A glutamate, the next-to-last residue of the target chain, sits at the end of a largely hydrophobic helical stretch. The target is a 14-3-3 protein from a land plant, and the binder is an antibody Fv. All structures and outcomes here are computed, and none has been measured.

Target sequence: MKGDYHRYLAEFKTGAERKEAAESTLSAYKSAQDIATAELAPTHPIRLGLALNFSVFYYEILNSPDRACNLAKQAFDEAIAELDTLGEESYKDSTLIIFFIAVET

Starting design: VH: DVHLQESGPGLVKPSQSLSLTCYVTGYSGTARALWTWIRQFPGNKLEWMGYISSTGKTAYNPSLKNRISITRDTSKNQFFLKLNSVTAEDTASYYCAALIPLGTTSFAYWGQGTTLTVSS VL: QIVLTQSPAIMSASPGEKVTLTCSASSTPKLYLLYWYQQKPGSSPKLWIYSTSNLASGVPARFSGSGSGTSYSLTISSLEAEDGASYFCHQIGVYSQTFGGGTKLEIK

The predicted pose of the binder on its target:
């Protein structure tokens, strides 16, 4: 049974697909957010991508547009505050994700 | 692979409304994308018309904002353009496009385009 | 609205030459989100360079992008016959987006 781990990750990365899984997915997002906040800069593409996906999960699955918007705004504000610390190589992926976050605020 | 395909009438009379549909395949679920309409005039000039985000946020070209509406149906992976009160100056090829923030892959996909002619 | 100027409208070069296409902005694009597209006749535009300097998937390594502030460029280090196309720059903003008028690159 190859690829079971990859199937699980793909389902998680595409957001919550089922209501009975919503509480488990929320807990996973919160845990991932805690790790990303502790270990990654606000401008890191993984941290920013997580914030965007978590914001979409709040909006689409939890029907919580205010929480979705506040999460996006906080991630955007933190990233902008540290944008001048990026080297030119790093900002390529981060600036696009920052743009997508800005659209959602 | 993400694929976009435009569909619409090809010919519209002046003062009527243009309605186009973009069909999206190969991109699943709760995609984080900007669902975008762009047109190309005779003479090859490109014009961004507007977008709708995954959460329904819209932005429109100021030159069009009194006439344009972009909507999406998340259950069918489709998004739509409505352009009111068309004139011959709206004759163009119309493209749907998706701007997608994926890590190591391409970030913009375009449909093949559909030509719209506005003529009496 | 940021106006993007691509000049000249038509450029000719021979295989093996280094070619630089330019895109000037009327003001600095936010987040440096400036994209390049390649378009061949009868086809839709294809993403070629994103965020100023990143090559899109499948784009040959002879292409590069650079720029800052109001001045941006796309460079082909050694032109090949298949590179003949129109190239457009695109500024991406939250409230407004604009395209340059394009440069048609013709292969001699």
């Amino acid at each position: 049974m190859k690829g079971d781990y990859h199937r699980y990750l793909a389902e998680f990365k595409t957001g919550a697909e089922r209501k009975e899984a919503a509480e488990s997915t929320l807990s996973a997002y919160k845990s991932a957010q805690d790790i990303a906040t502790a270990e990654l800069a606000p401008t890191h593409p993984i941290r920013l991508g997580l914030a965007l996906n978590f914001s979409v999960f709040y909006y689409e699955i939890l029907n919580s547009p205010d929480r979705a918007c506040n999460l996006a705004k906080q991630a955007f504000d933190e990233a902008i505050a540290e944008l001048d610390t990026l080297g030119e190589e790093s900002y390529k992926d981060s600036t696009l994700i920052i743009f997508f976050i800005a659209v959602e605020t | 692979d993400v694929h976009l395909q435009e569909s619409g009438p090809g010919l519209v009379k002046p003062s009527q409304s243009l309605s186009l549909t973009c069909y999206v395949t190969g991109y699943s679920g709760t995609a984080r994308a900007l669902w975008t309409w762009i047109r190309q005039f005779p003479g090859n000039k490109l014009e961004w018309m507007g977008y709708i985000s995954s959460t329904g946020k819209t932005a429109y070209n100021p030159s069009l904002k009194n006439r344009i509406s972009i909507t999406r149906d998340t259950s069918k992976n489709q998004f739509f353009l409505k352009l009111n009160s068309v004139t011959a100056e709206d004759t163009a090829s119309y493209y749907c496009a998706a701007l997608i923030p994926l890590g190591t892959t391409s970030f913009a996909y375009w449909g093949q385009g559909t030509t719209l002619t506005v003529s009496s | 609205q940021i106006v993007l100027t691509q000049s000249p409208a038509i450029m000719s070069a021979s295989p093996g030459e280094k070619v630089t296409l330019t895109c000037s902005a009327s003001s600095t694009p936010k987040l440096y989100l400036l994209y390049w597209y390649q378009q061949k006749p009868g086809s839709s535009p294809k993403l070629w360079i994103y965020s100023t300097s990143n090559l899109a998937s499948g784009v040959p390594a002879r292409f590069s992008g650079s720029g800052s502030g109001t001045s941006y460029s796309l460079t082909i280090s050694s032109l090949e016959a298949e590179d003949g196309a129109s190239y457009f720059c695109h500024q991406i903003g939250v409230y407004s987006q604009t395209f340059g008028g394009g440069t048609k690159l013709e292969i001699k």

Binder residues are marked VH or VL, and unmarked residues belong to the target. Numbering runs sequentially along each chain and follows no antibody scheme. Each design is built on the current lead and compared with it, beginning with the starting design.

## Glutamine in CDR-L1

What does VL L33->Q do? The design ranks lower. The leucine lies against the target's L96 and F99, whereas the glutamine variant yields no reliable bound structure. A polar amide plausibly suits this greasy surface poorly, though there are no new contacts to confirm it.

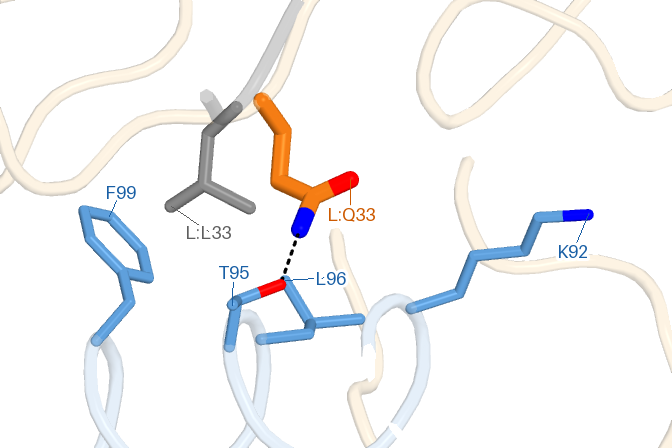
VL L33->Q near target K92, T95, L96 and F99, with the old side chain gray, the new one orange and target residues blue. Dashes in these pictures mark polar contacts in a single prediction; the discussion ignores those that don't recur across predictions.

## Aspartate in CDR-H3

How does VH P101->D fare? Its rank is essentially unchanged, so proline stays. Aspartate touches the target's L96 and F100 just as proline does. Elsewhere, VH R32 and VH S54 gain contacts while VH T30 and VL L31 lose some. These shifts may offset one another, but they do not clearly explain why a charge is tolerated here.

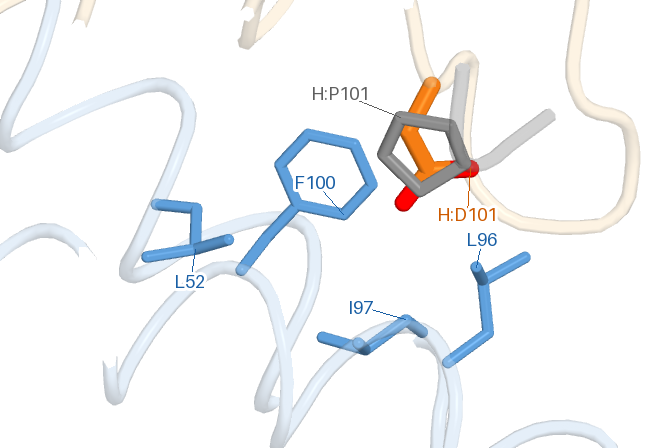
VH P101->D beside target L52, L96, I97 and F100.

## A charge on each chain

What follows from VH T55->D + VL Y50->R? Predicted affinity decreases. VH T55 rests against Y59 and E104 and hydrogen-bonds to both, while the framework residue VL Y50 has no consistent contact. The variant cannot be placed on the target with confidence. Repulsion between aspartate and E104 is a reasonable guess, but neither replacement is tested alone.

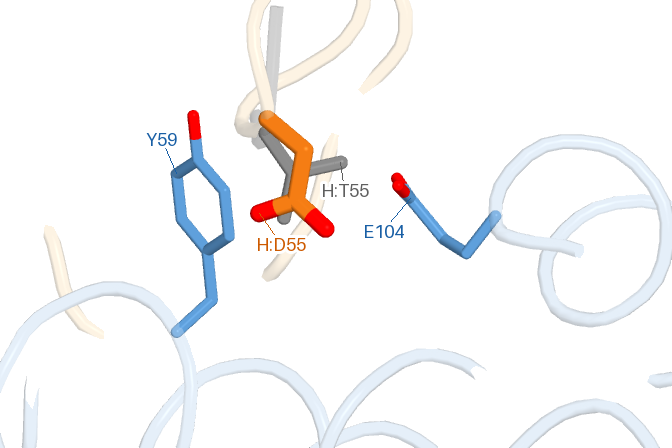
VH T55->D near target Y59 and E104, with the variant laid onto the earlier design's pose.

## Asparagine in CDR-H2

Where does VH S53->N rank? It ranks below the current lead. The small serine hydroxyl hydrogen-bonds to the target's E104, and with asparagine the binding geometry becomes uncertain. An amide can also donate hydrogen bonds, so its extra size or different reach may be the difficulty.

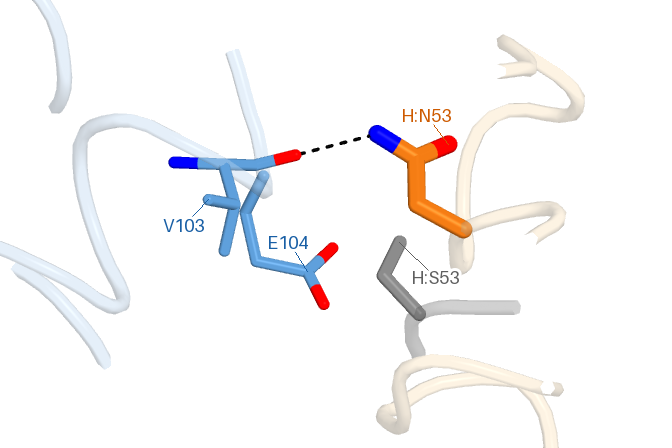
VH S53->N beside target V103 and E104.

## Leucine in CDR-H2

What is the effect of VH T55->L? It brings a large predicted gain and becomes the current lead. Threonine's contacts are confined to Y59 and E104. Leucine still touches both and extends to V56, A68 and C69. It gives up threonine's hydrogen bonds, but its backbone now bonds to E104, as does that of VH S54. The longer nonpolar side chain appears to fill a hydrophobic recess while the main chain satisfies the glutamate.

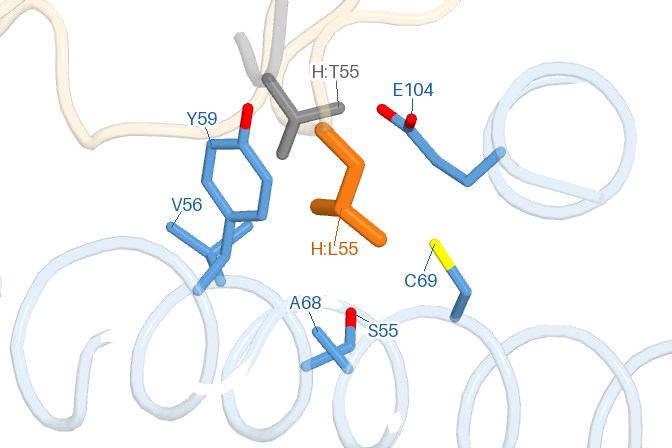
VH T55->L among target S55, V56, Y59, A68, C69 and E104.

## Amides in two heavy-chain loops

How does VH T30->N + VH T105->Q compare? The pair is inferior by the score. VH T30 sits against E60, whereas asparagine only grazes V56 and I61. VH position 105 brushes L96 with either side chain, and VL L31 picks up T95. Losing the E60 contact may matter, but the two replacements cannot be separated.

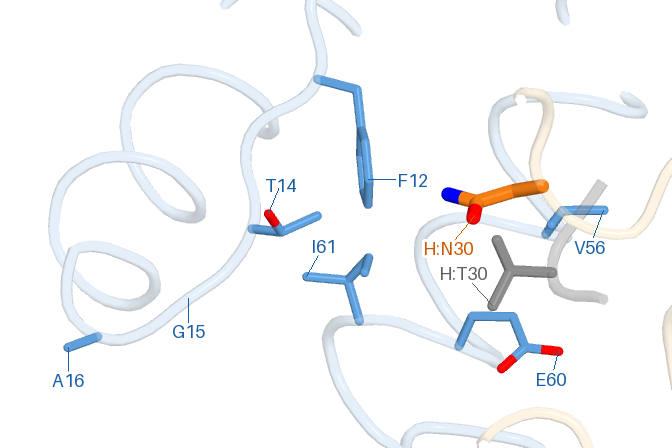
VH T30->N near target V56, E60 and I61.

## Threonine in CDR-L1

What happens with VL L33->T? It is predicted to impair binding. In the current lead, leucine spans the target's T95, L96 and F99, while the shorter threonine reaches only L96. Together with the glutamine result, this suggests that the position needs both hydrophobic character and sufficient reach.

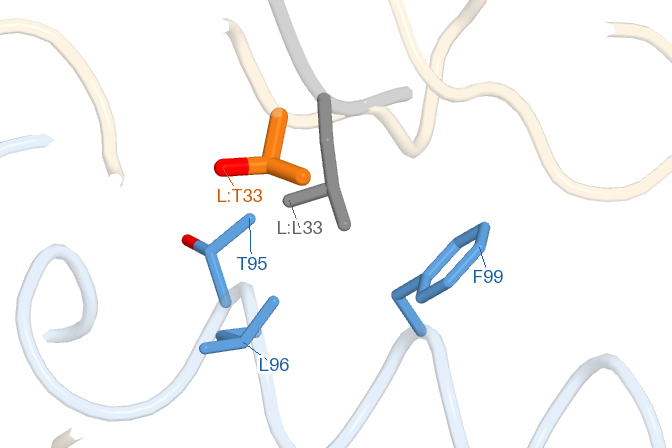
VL L33->T facing target T95, L96 and F99.

## Isoleucine in CDR-H3

Does VH T104->I change the ranking? It makes no appreciable difference, and threonine is retained. Both β-branched side chains lie against the target's P45 and D93, and VH P101 adds a contact with I97. Exchanging a hydroxyl for more hydrocarbon seems to matter little on this mixed polar and nonpolar surface.

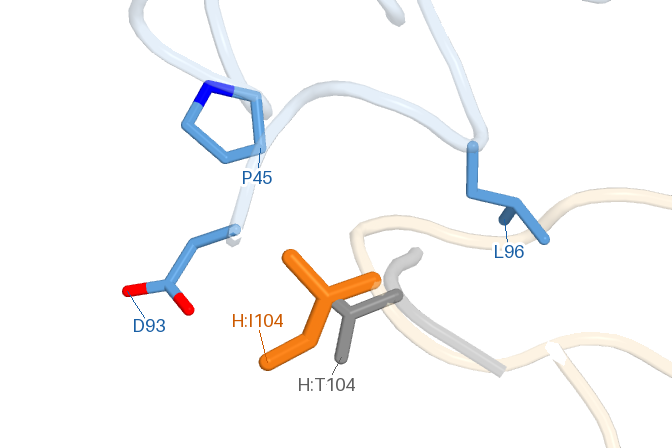
VH T104->I beside target P45, D93 and L96.

## CDR-H2 and CDR-L3 together

What comes of VH K57->N + VL V94->M? Predicted affinity decreases sharply. VH K57 lies along E104, and asparagine instead hydrogen-bonds to E104 and the backbone of V103. VL V94 nestles among F99, A102 and V103, of which methionine keeps only A102. VH R32 also loses its bond to the G49 backbone. The lost hydrophobic contact is a likely cost, though this design alone cannot apportion it.

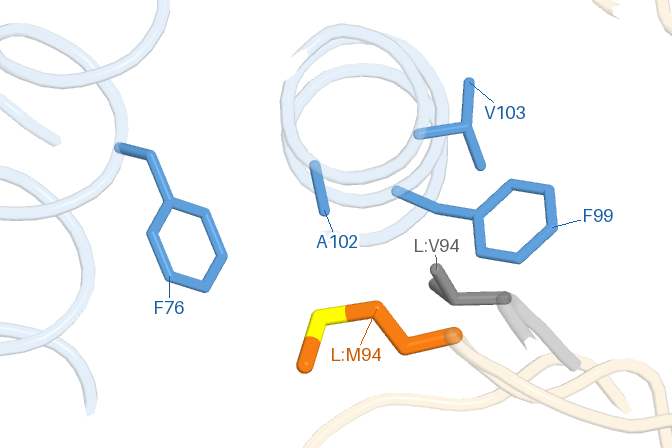
VL V94->M near target F76, F99, A102 and V103.

## A single replacement at VH 57

How does VH K57->N do alone? It is a predicted loss, though smaller than that of the pair. Asparagine trades lysine's contact along E104 for a hydrogen bond to it. Lysine's length and positive charge may suit the glutamate better. The comparison also implies that VL V94->M adds a penalty of its own, at least alongside this asparagine.

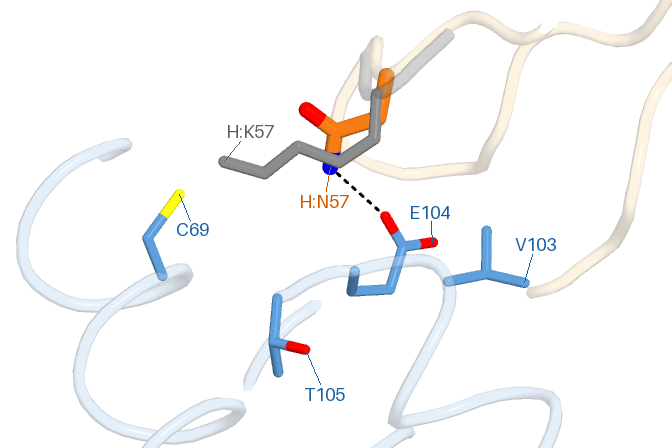
VH K57->N near target V103, E104 and T105.

## Adjacent leucines in CDR-H3

What does VH I100->L + VH P101->L achieve? The design ranks higher, and both replacements carry forward. VH position 100 only skims the target's F100 before and after. VH L101 keeps proline's contacts with L96 and F100 and adds I97. VH R32 also gains V56 and VL Y50 gains L96, while contacts with E60, G49 and P45 drop away. Fuller coverage of the hydrophobic helix may explain the gain, but neither leucine can be credited alone.

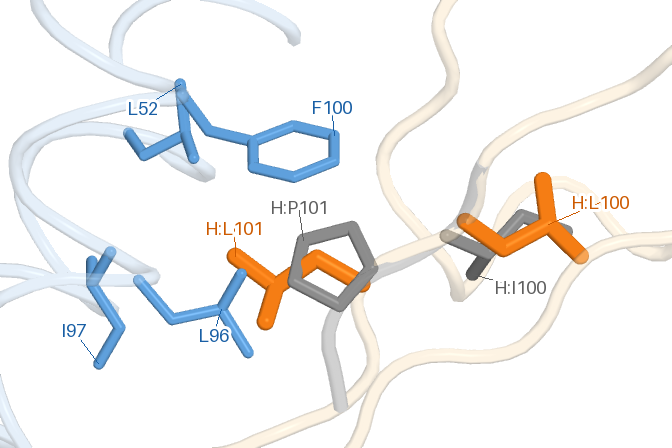
VH I100->L + VH P101->L near target L52, L96, I97 and F100.

## Lysine and glutamate

What is predicted for VH R32->K + VL G93->E? Predicted affinity falls. Lysine keeps arginine's contacts with L52, V56 and F100 and adds a hydrogen bond to N53, while VL position 93 remains marginal to F99. Elsewhere, contacts with P45 and E88 appear, but VH L55 loses C69, and VH S106 and VL Y50 both lose L96. The local contacts do not explain the decline, which could stem from either replacement.

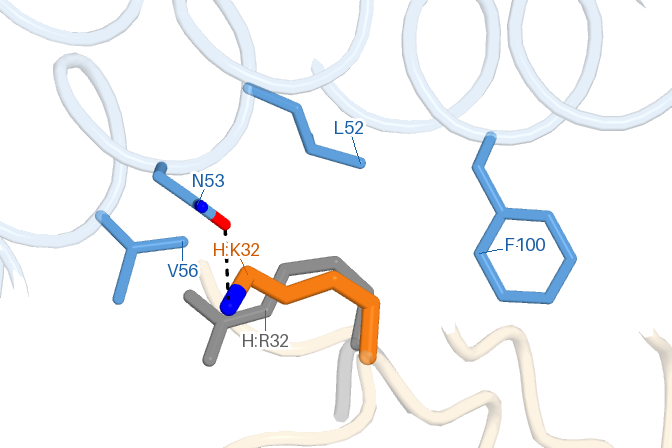
VH R32->K among target L52, N53, V56 and F100.

## Serine in CDR-L1

Does VL P29->S make a difference? The design ranks about level with the current lead and is not adopted. Neither residue has a lasting contact with the target. Nearby, VL K30 forms a salt bridge with D84 and VL L31 exchanges F99 for F76, while VH L99 gains F100. The loop seems to adjust without net benefit.

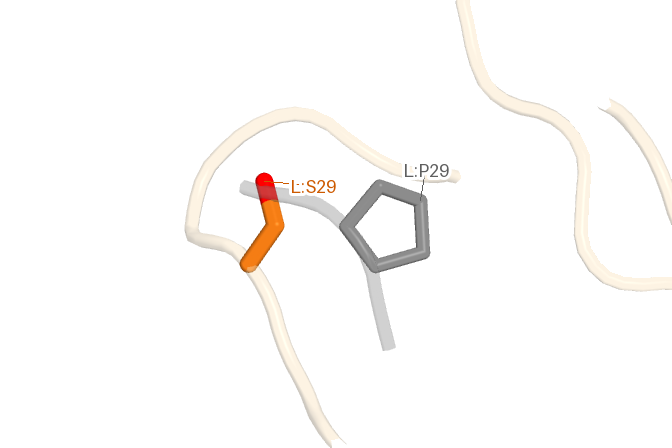
VL P29->S, with no target residue close enough to be drawn.

## Glycine in CDR-H1

What results from VH L34->G? A large predicted loss follows. Leucine presses against V103, whereas glycine has only a faint contact with F100. VH L55 also loses A68 and C69, and VH S106 loses L96, despite new contacts for VH L99 and VL Y32. Removing the side chain probably leaves a cavity and unsettles the neighboring loops.

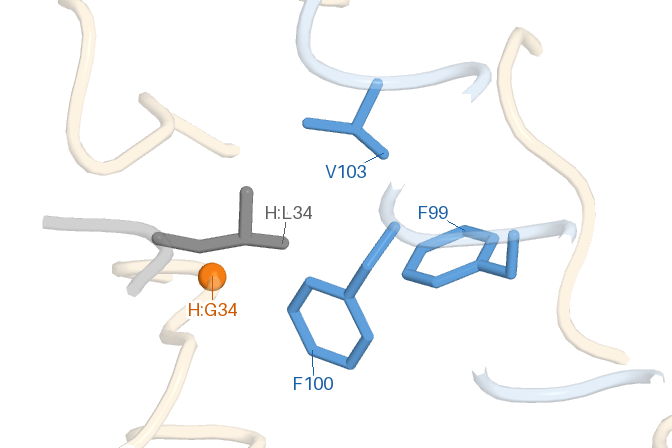
VH L34->G facing target F99, F100 and V103.

## Proline and methionine

How does VH L55->P + VL L31->M rank? It ranks far lower. Proline retains Y59 and E104 but loses leucine's contacts with S55, V56, A68 and C69, along with the backbone bond to E104. VH S53, VH S54 and VH K57 also let go of E104, although VH R32 forms a salt bridge to it and other bonds appear at V103 and T105. Methionine at VL 31 keeps I98 but loses F99. Proline's short ring and missing backbone NH could account for much of this, though the methionine may contribute.

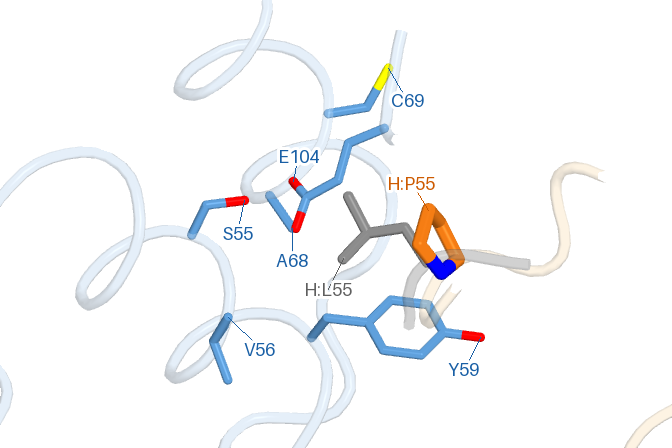
VH L55->P near target S55, V56, Y59, A68, C69 and E104.

## Arginine in CDR-H2

What about VH G56->R? It is predicted to improve binding and becomes the current lead. Glycine scarcely reaches the target's Y59, while arginine lies against it. The long side chain and flat guanidinium group suit an aromatic ring, so the added contact is a likely explanation.

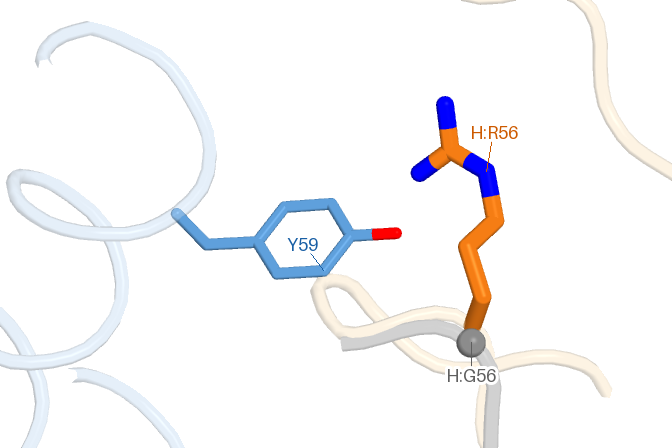
VH G56->R beside target Y59.

## VH 104 in a new background

How does VH T104->I fare now that its loop has changed? Predicted affinity again holds steady, and threonine stays. Threonine touches the target's P45 and D93, while isoleucine now touches only D93. Similar outcomes in both backgrounds suggest that extra hydrophobicity here offers little.

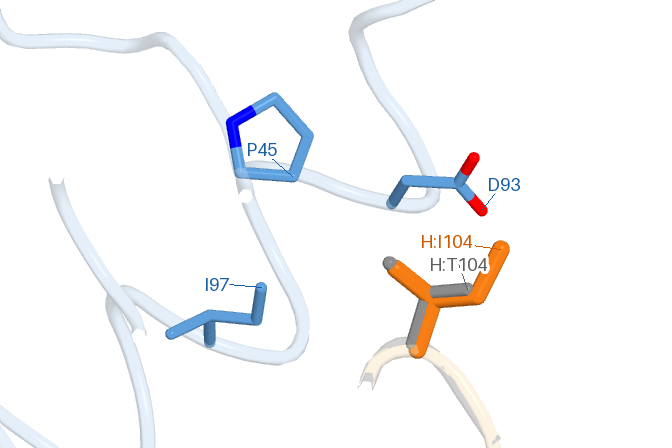
VH T104->I near target P45, D93 and I97.

## Leucine in CDR-H1

What does VH R32->L bring? The design is far inferior by the score. Arginine lies against L52 and V56 and hydrogen-bonds to N53, despite the like charge of R7 nearby. Leucine keeps L52 and V56 and adds F100 and E104, but cannot make that bond. VH L34 loses F99 and VL L33 loses T95, while VH R56 gains a salt bridge to E60. The polar tip seems worth more than relief from repulsion, although the lower-ranked lysine design suggests that an N53 bond is no guarantee.

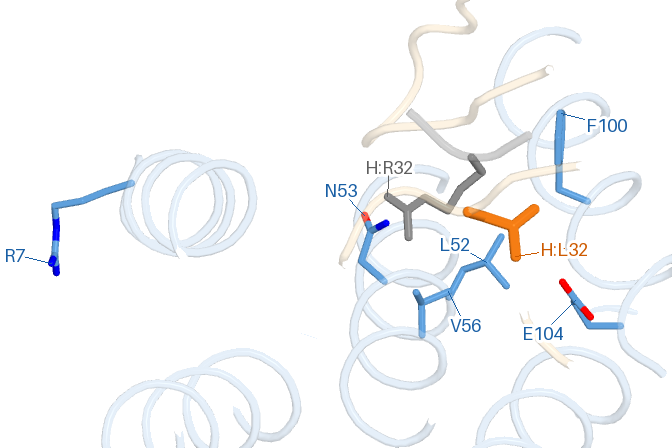
VH R32->L among target R7, L52, N53, V56, F100 and E104.

## What the target wants

The best design overall carries VH T55->L + VH G56->R + VH I100->L + VH P101->L, with VL unchanged. It ranks far higher than the starting design, and its interface is predicted with confidence.

Final design: VH: DVHLQESGPGLVKPSQSLSLTCYVTGYSGTARALWTWIRQFPGNKLEWMGYISSLRKTAYNPSLKNRISITRDTSKNQFFLKLNSVTAEDTASYYCAALLLLGTTSFAYWGQGTTLTVSS VL: QIVLTQSPAIMSASPGEKVTLTCSASSTPKLYLLYWYQQKPGSSPKLWIYSTSNLASGVPARFSGSGSGTSYSLTISSLEAEDGASYFCHQIGVYSQTFGGGTKLEIK

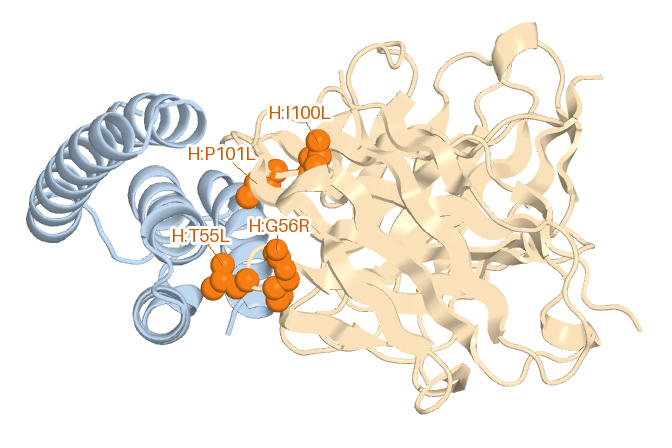
The final complex, with the target pale blue, the binder pale orange and side chains that differ from the start as orange spheres.

The predictions favor hydrophobic coverage of the target helix from L96 to V103. Leucines at VH 34 and VL 33 and the compact valine at VL 94 suit this surface. Leucine at VH 101, introduced together with leucine at VH 100, extends the coverage to I97.

CDR-H2 supplies the other main anchor. The favored arrangement puts leucine at VH 55 among V56, Y59, A68 and C69, with arginine at VH 56 against Y59. The target's E104 is held by a small hydroxyl at VH 53, the backbone of VH 54 and VH 55, and lysine at VH 57. In CDR-H1, arginine at VH 32 is preferred for combining contact along L52 and V56 with a bond to N53.

The predictions disfavor polar or shorter side chains at VL 33, glycine at VH 34, leucine at VH 32, and asparagine at VH 53 or VH 57. Aspartate or proline at VH 55 and methionine at VL 94 also look unfavorable, though each is seen only in combination. The replacements tried at VH 104 and VL 29 make little predicted difference.